Researcher: The target is 8-oxo-dGTP diphosphatase from Succinatimonas hippei: MDKKLVRVSAALIVKNKSFLAALRPVNKKLGGFWELPGGKVEPNEDPKDTCIREIREELNCNIKVNDKITVCTFDYPDFILQMDVFECELIKDNYPSLIEHSALQWVNAQNIFDFKWVPADRDFLPLIKEKYLL

The starting minibinder is: QKLYDDGGIVSREEFLEILLEFEKWLKEQFKKATTEEEAEKWFELQRFYAKFAEKYVDGQDLTLEEYQEMLKVINQ

Predicted structure:
């Protein structure tokens, strides 16, 4: 049997040459690793709408979703992850809330490689640094 | 020579417990933040927490002094 494909949308929320990273709870799968916030695409849901919905749920923020930056595929033991990464902006002066994640941090060019990133996010970090953080 | 830390090492179980308690406390403090100054303090507290969360997942030990430091933050 083929592995299940899990579709995910992730939001690169850009502000002041920084982006928002979220820390997974230490007692969850990949706990204590940093990730872009986001979640599973629901049946019949547009991946951009997934970003909007998940950011409201996880961060209590409203975002504008711009163009897709990249598509990332990662082969986990039990499933294949396919992640769309979208450039996003906070609408107005929203402050992100800590709801599902254990911590939030703004990542800049100087500290981006100091974070312990989930495996799926690692390959596109140099692209993000070049395009958004310099 | 003197490589022994008089502060001791907190068990893995106690390390996890203080991390979970700190996370719960952080979420309650966040609900109270309403200004930019409070938001900045909130990010500083999260940075403080994250340092220990990363130590935990990397298999590093928490010292009794570090454990007490975390407790001081929660009890303020």
């Amino acid at each position: 049997m083929d592995k299940k494909l899990v579709r995910v949308s992730a939001a690169l929320i850009v502000k002041n040459k920084s982006f928002l990273a979220a820390l997974r709870p230490v007692n969850k799968k990949l706990g204590g690793f940093w990730e872009l916030p986001g979640g599973k695409v629901e049946p019949n849901e547009d991946p951009k709408d997934t970003c909007i919905r998940e950011i409201r749920e996880e961060l209590n923020c409203n975002i504008k979703v711009n163009d897709k930056i990249t598509v990332c595929t990662f082969d986990y033991p039990d499933f294949i992850l396919q992640m769309d990464v979208f450039e996003c902006e906070l609408i107005k002066d929203n402050y992100p809330s800590l709801i599902e994640h254990s911590a939030l941090q703004w990542v800049n060019a100087q500290n981006i490689f100091d974070f312990k990133w989930v495996p799926a996010d690692r390959d596109f970090l140099p692209l993000i640094k070049e395009k958004y953080l310099l | 020579q003197k490589l022994y830390d008089d502060g001791g090492i907190v068990s893995r179980e106690e390390f996890l417990e203080i991390l979970l308690e700190f996370e719960k406390w952080l979420k309650e403090q966040f609900k109270k933040a309403t200004t930019e100054e409070e938001a900045e303090k909130w990010f500083e507290l999260q940075r403080f927490y994250a340092k220990f969360a990363e130590k935990y997942v990397d298999g590093q030990d928490l010292t009794l002094e570090e454990y007490q430091e975390m407790l001081k933050v929660i009890n303020q």

Modeller: Every structure and effect here is computed, with no binding measurements behind it.

Researcher: What does Tyr49Val do in the binder's second helix?

Modeller: It underperforms badly in silico. Tyr49 rests against the target's Leu23 and Ser102, and with valine no reliable pose emerges. Valine probably cannot fill the space the ring occupies.

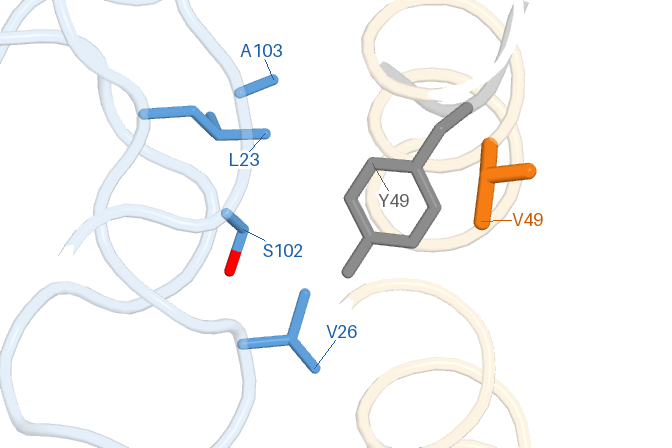
Tyr49Val overlaid on the earlier pose near target Leu23 and Ser102, with the old side chain gray, the new one orange and target residues blue. Throughout, dashed lines are the polar contacts of just the one model drawn; the text follows the consensus of the predictions, so the two can differ.

Researcher: And Asp6Lys, a charge reversal in a loop?

Modeller: Computed binding goes up, and this mutant becomes the working design. Neither residue holds a lasting contact with the target. Binder Gln46 gains contact with target Leu98, and binder Val57 with target Val26, but how the swap helps is unclear.

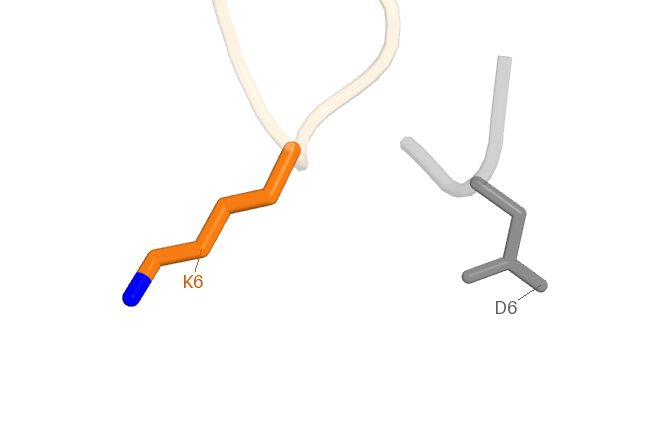
Asp6Lys, with the old binder overlaid on the new pose and no target residue near enough to draw.

Researcher: What about Arg47Ser, in the second helix?

Modeller: It ranks lower. Arginine lies against target Gln105 and hydrogen-bonds to it, whereas serine hardly reaches it. Binder Glu36 also loses its backbone hydrogen bond to target Tyr95. A long polar side chain seems useful at 47.

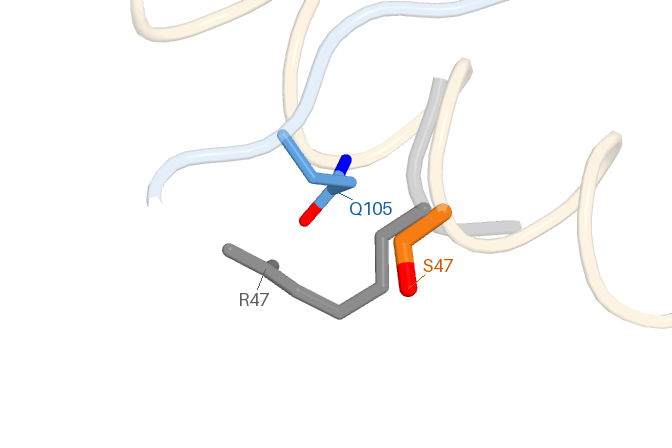
Arg47Ser beside target Gln105.

Researcher: How does Glu23Ala fare, in the first helix?

Modeller: It is predicted to be neutral, so the glutamate stays. Alanine gives up a hydrogen bond to target Ser102, while binder Leu19 and Leu20 pick up contacts with target Val26 and Asn27. Either the bond is worth little or those contacts compensate.

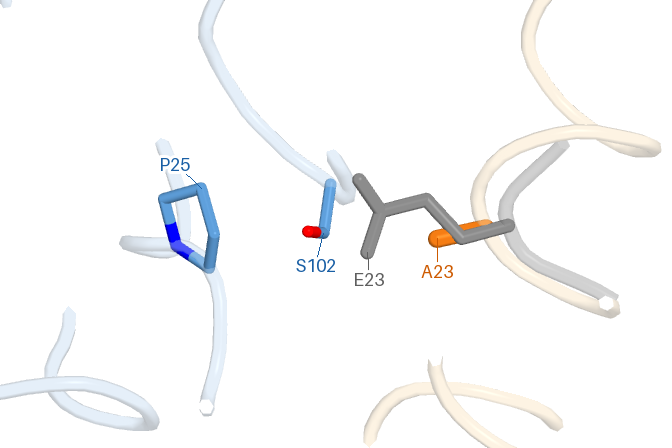
Glu23Ala near target Pro25 and Ser102.

Researcher: Glu54Pro, back in the second helix?

Modeller: That mutant is predicted to bind far more weakly. The hydrogen bond to target Trp34 disappears, and proline only grazes target Gly32. Proline also lacks the amide hydrogen a helix needs, so distortion may explain why distant binder Phe30 leaves target Pro96 and Ser97.

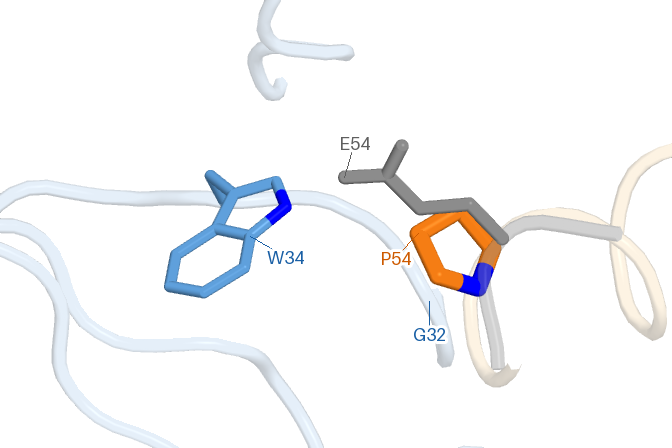
Glu54Pro near target Gly32 and Trp34.

Researcher: What happens with Arg47Ile?

Modeller: Computed binding drops sharply. Isoleucine still touches target Gln105 but, like serine, makes no hydrogen bond to it. Binder contacts with target Pro96, Tyr95 and Leu20 are lost too. Greasy contact apparently cannot replace arginine's polar reach, and isoleucine's branching may suit the helix less.

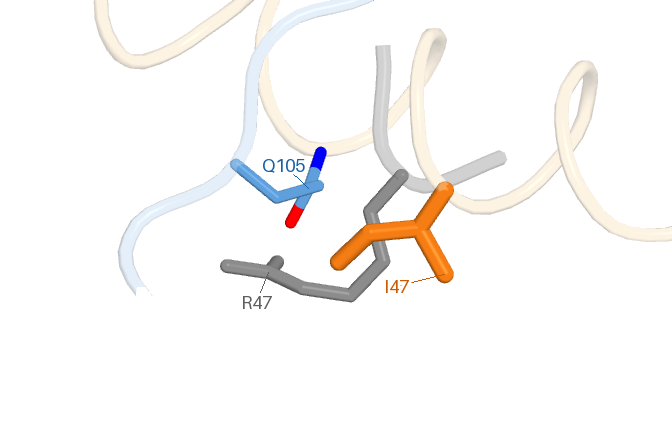
Arg47Ile beside target Gln105.

Researcher: And Leu26Phe, in the first helix?

Modeller: It underperforms in silico. Leucine only brushes target Leu98 and Ser102, while phenylalanine settles against Leu98, and binder Lys27 gains a hydrogen bond to the target's His101 backbone. However, binder Phe30 loses target Pro96 and binder Glu36 loses packing against target Tyr95, suggesting that the ring displaces its neighbours.

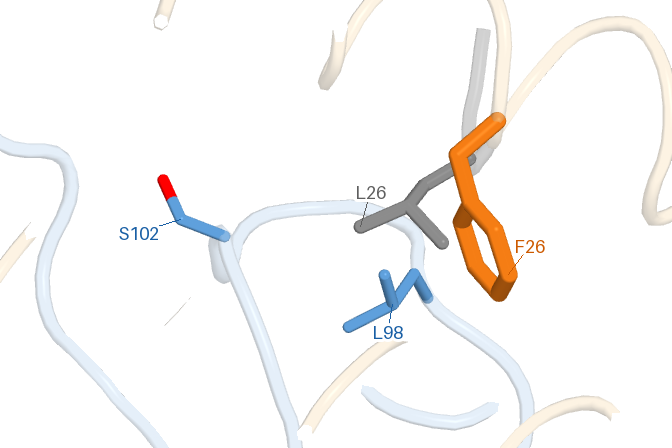
Leu26Phe near target Leu98 and Ser102.

Researcher: How about Phe30Val, a turn further along?

Modeller: The swap is predicted to be beneficial and joins Asp6Lys in the working design. Phenylalanine lies over target Pro96 and Ser97, whereas valine nestles against Ser97 and Leu98. A compact side chain may fit this target loop more comfortably.

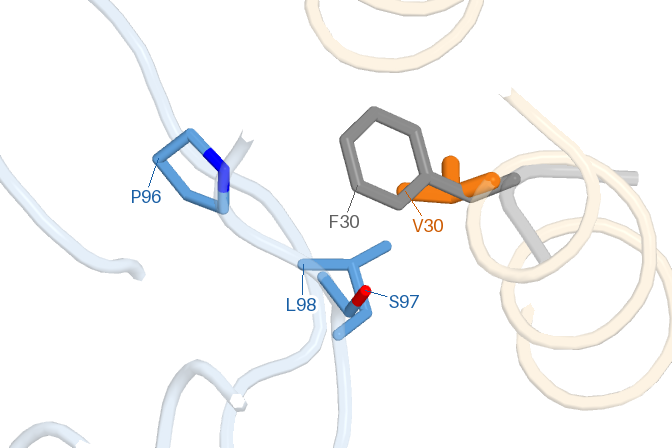
Phe30Val beside target Pro96, Ser97 and Leu98.

Researcher: What if Ala39Val, Tyr49Arg and Ala53Pro come together in the second helix?

Modeller: The mutant ranks far lower and has no dependable pose. Beforehand, Ala39 touches target Tyr95, Tyr49 covers target Leu23 and Ser102, and Ala53 skims target Leu23 and Val26. Losing the ring and putting proline in the helix are both plausible causes, but they cannot be separated.

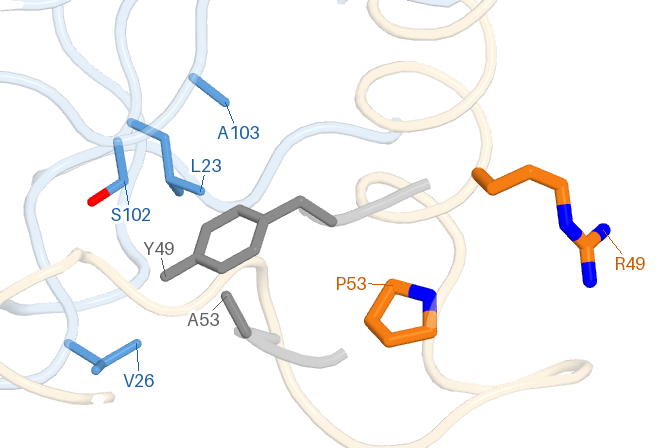
Tyr49Arg and Ala53Pro overlaid on the earlier pose near target Leu23, Val26, Ser102 and Ala103.

Researcher: What does Glu54Asp do?

Modeller: Computed binding is about level, so the working design stands. The shorter acid trades the hydrogen bond to target Trp34 for a salt bridge with target Lys116, apparently an even exchange. Binder Glu36 also gains a salt bridge to target Lys15 and loses packing against target Tyr95.

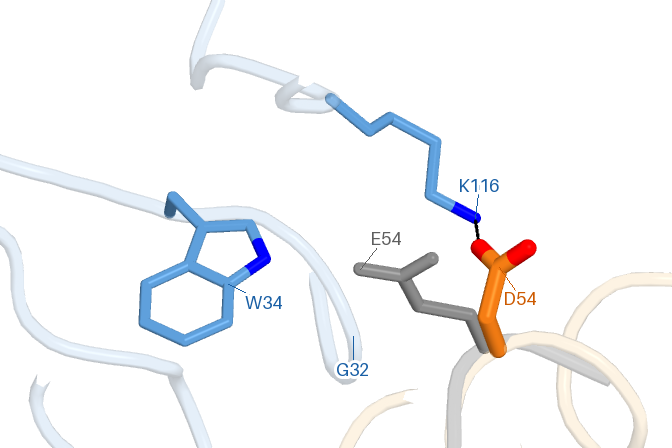
Glu54Asp among target Gly32, Trp34 and Lys116.

Researcher: And Gly7Asn, Trp42Ala and Glu54Asp together?

Modeller: This mutant outperforms the working design in silico and replaces it. Asp54 again pairs with target Lys116. Neither loop position 7 nor helix position 42 steadily touches the target, before or after. Since Glu54Asp alone is neutral, the gain presumably involves the other swaps, though the contacts don't explain it.

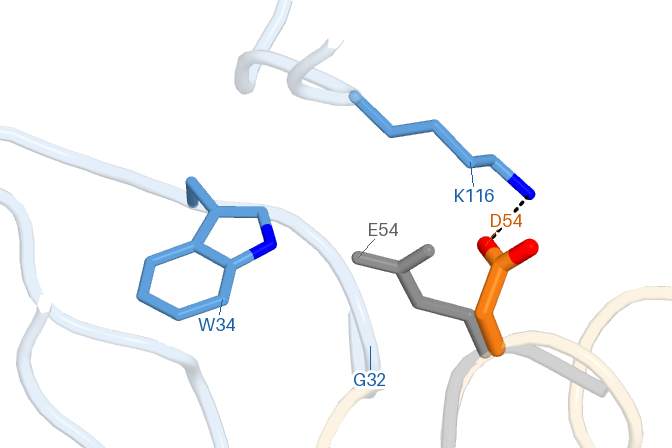
Glu54Asp in the combined mutant, with target Gly32, Trp34 and Lys116.

Researcher: What about Gln1Asn, Thr34Lys and Ala39Leu?

Modeller: The ranking hardly moves, and none is kept. Position 1 stays off the interface, lysine gives up threonine's faint touch on target Tyr95, and leucine meets that ring just as alanine does. Extra bulk at 39 brings no evident benefit in this combination.

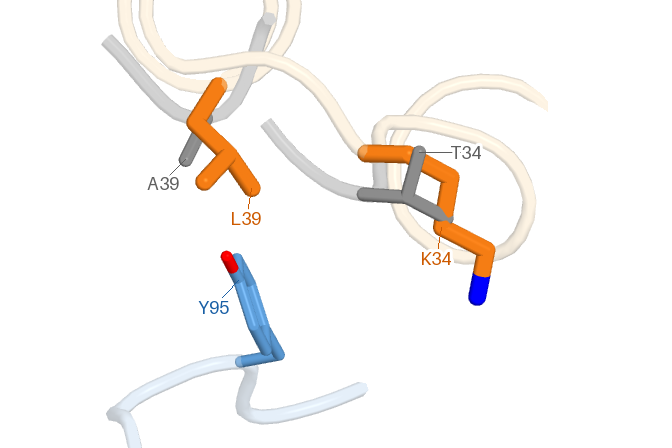
Ala39Leu and Thr34Lys near target Tyr95.

Researcher: How does Val30Met fare?

Modeller: It is predicted to be strongly deleterious. Methionine keeps target Leu98 but loses Ser97, and binder Leu26 comes away from Leu98. Valine outranks both phenylalanine and methionine here, which suggests that longer side chains crowd this loop.

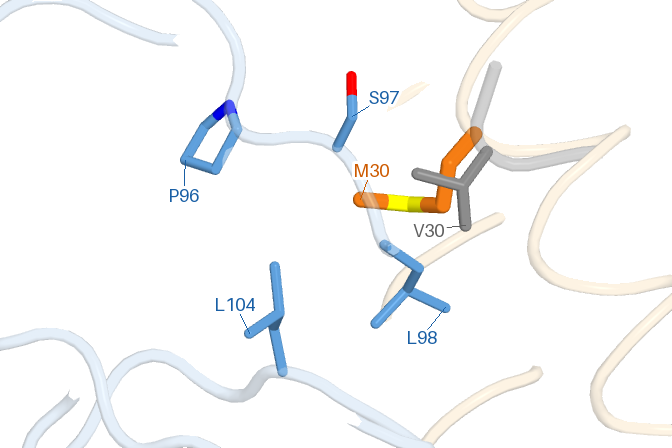
Val30Met near target Pro96, Ser97, Leu98 and Leu104.

Researcher: And the reversal, Asp54Glu?

Modeller: It is neutral in the predictions, so aspartate remains. The salt bridge with target Lys116 gives way to the hydrogen bond with target Trp34. Either acid seems to find an adequate partner.

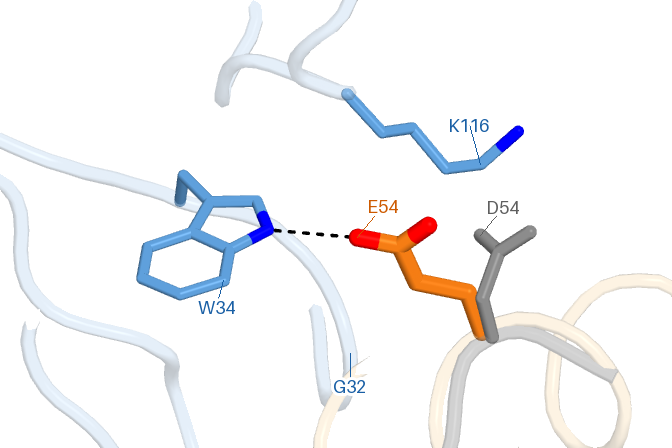
Asp54Glu among target Gly32, Trp34 and Lys116.

Researcher: What comes of Glu23Val, Phe43Tyr and Gln46Asp?

Modeller: Computed binding falls steeply, and no convincing pose remains. In the working design, Glu23 bonds to target Ser102, and Phe43 lies along the target strand from Leu104 to Trp106. Gln46 touches target Leu98 and Ala103 and hydrogen-bonds to the Leu104 backbone. Since 23 tolerates alanine, I suspect the added hydroxyl at 43 or the short, charged aspartate at 46, but neither is isolated.

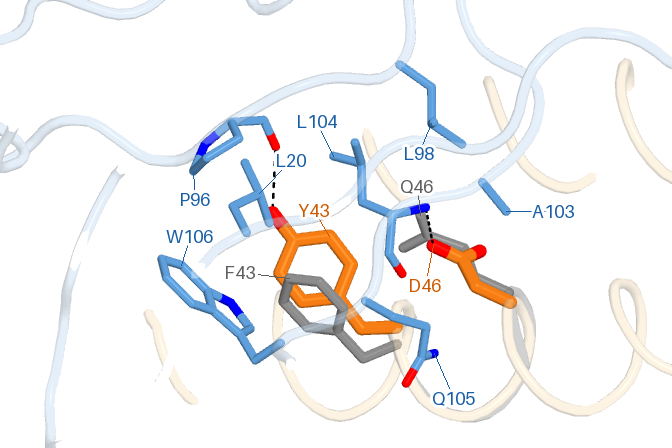
Phe43Tyr and Gln46Asp near target Leu98 and the strand from Ala103 to Trp106.

Researcher: And Lys27Val, Gln46Arg and Asp54Ser?

Modeller: The mutant is predicted to bind much more weakly, with no trustworthy pose. The swaps replace the side chains that hydrogen-bond to the target's Ile99 and Leu104 backbones, along with an acid paired with target Lys116. Any of these could matter.

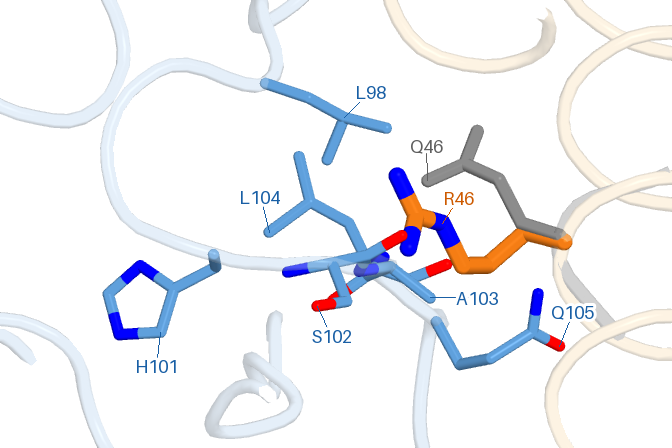
Gln46Arg overlaid on the earlier pose near target Leu98 and His101 through Gln105.

Researcher: What about Lys27Tyr alone, in the first helix?

Modeller: It ranks far lower. Tyrosine still leans on target Leu98 but loses the hydrogen bond to the target's Ile99 backbone. Lysine probably suits this spot because its chain covers the leucine while its amine reaches the backbone.

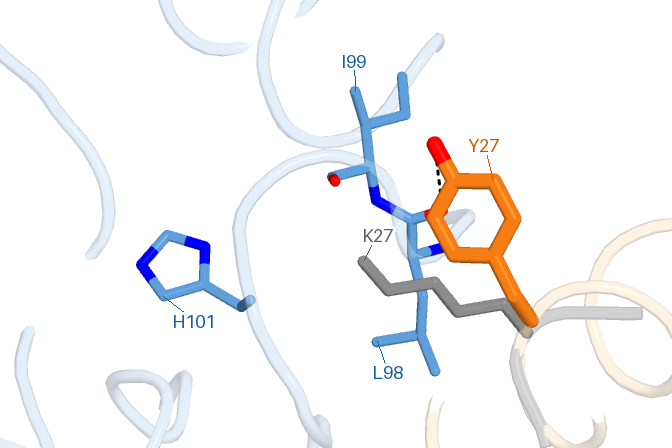
Lys27Tyr near target Leu98, Ile99 and His101.

Researcher: Where does that leave the design?

Modeller: The best design carries Asp6Lys, Gly7Asn, Phe30Val, Trp42Ala and Glu54Asp. It ranks far above the start, with a confidently predicted interface.

Its sequence is: QKLYDKNGIVSREEFLEILLEFEKWLKEQVKKATTEEEAEKAFELQRFYAKFADKYVDGQDLTLEEYQEMLKVINQ

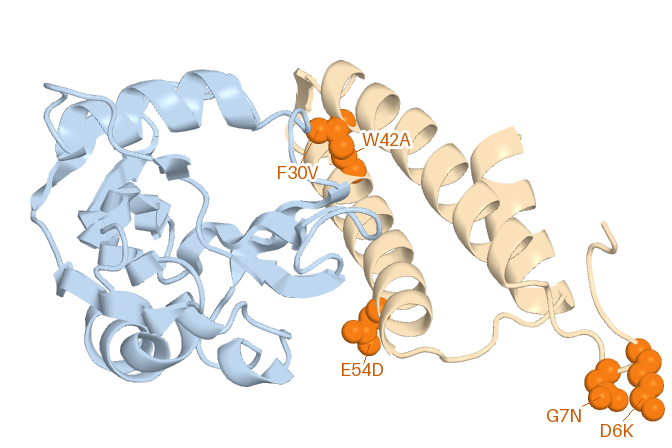
The final complex, with the target pale blue, the binder pale orange and side chains changed from the start as orange spheres.

Researcher: So what does this target want from a binder?

Modeller: Along the binder's first helix, the predictions favor Leu26, Lys27 and a compact Val30 gathered around target Leu98, with the lysine bonding to the target's Ile99 backbone.

In the second helix, they favor Tyr49 against target Leu23 and Ser102, and Arg47 beside target Gln105, although that hydrogen bond is absent from the final model. Phe43 and Gln46 hold the target strand around Leu104, but neither is changed alone. Either acid serves at 54, and binder Asp58 also pairs with target Lys116. Binder position 23 tolerates alanine.

The predictions argue against proline in the second helix, bulkier side chains at 26 or 30, tyrosine at 27, serine or isoleucine at 47, and giving up the ring at 49.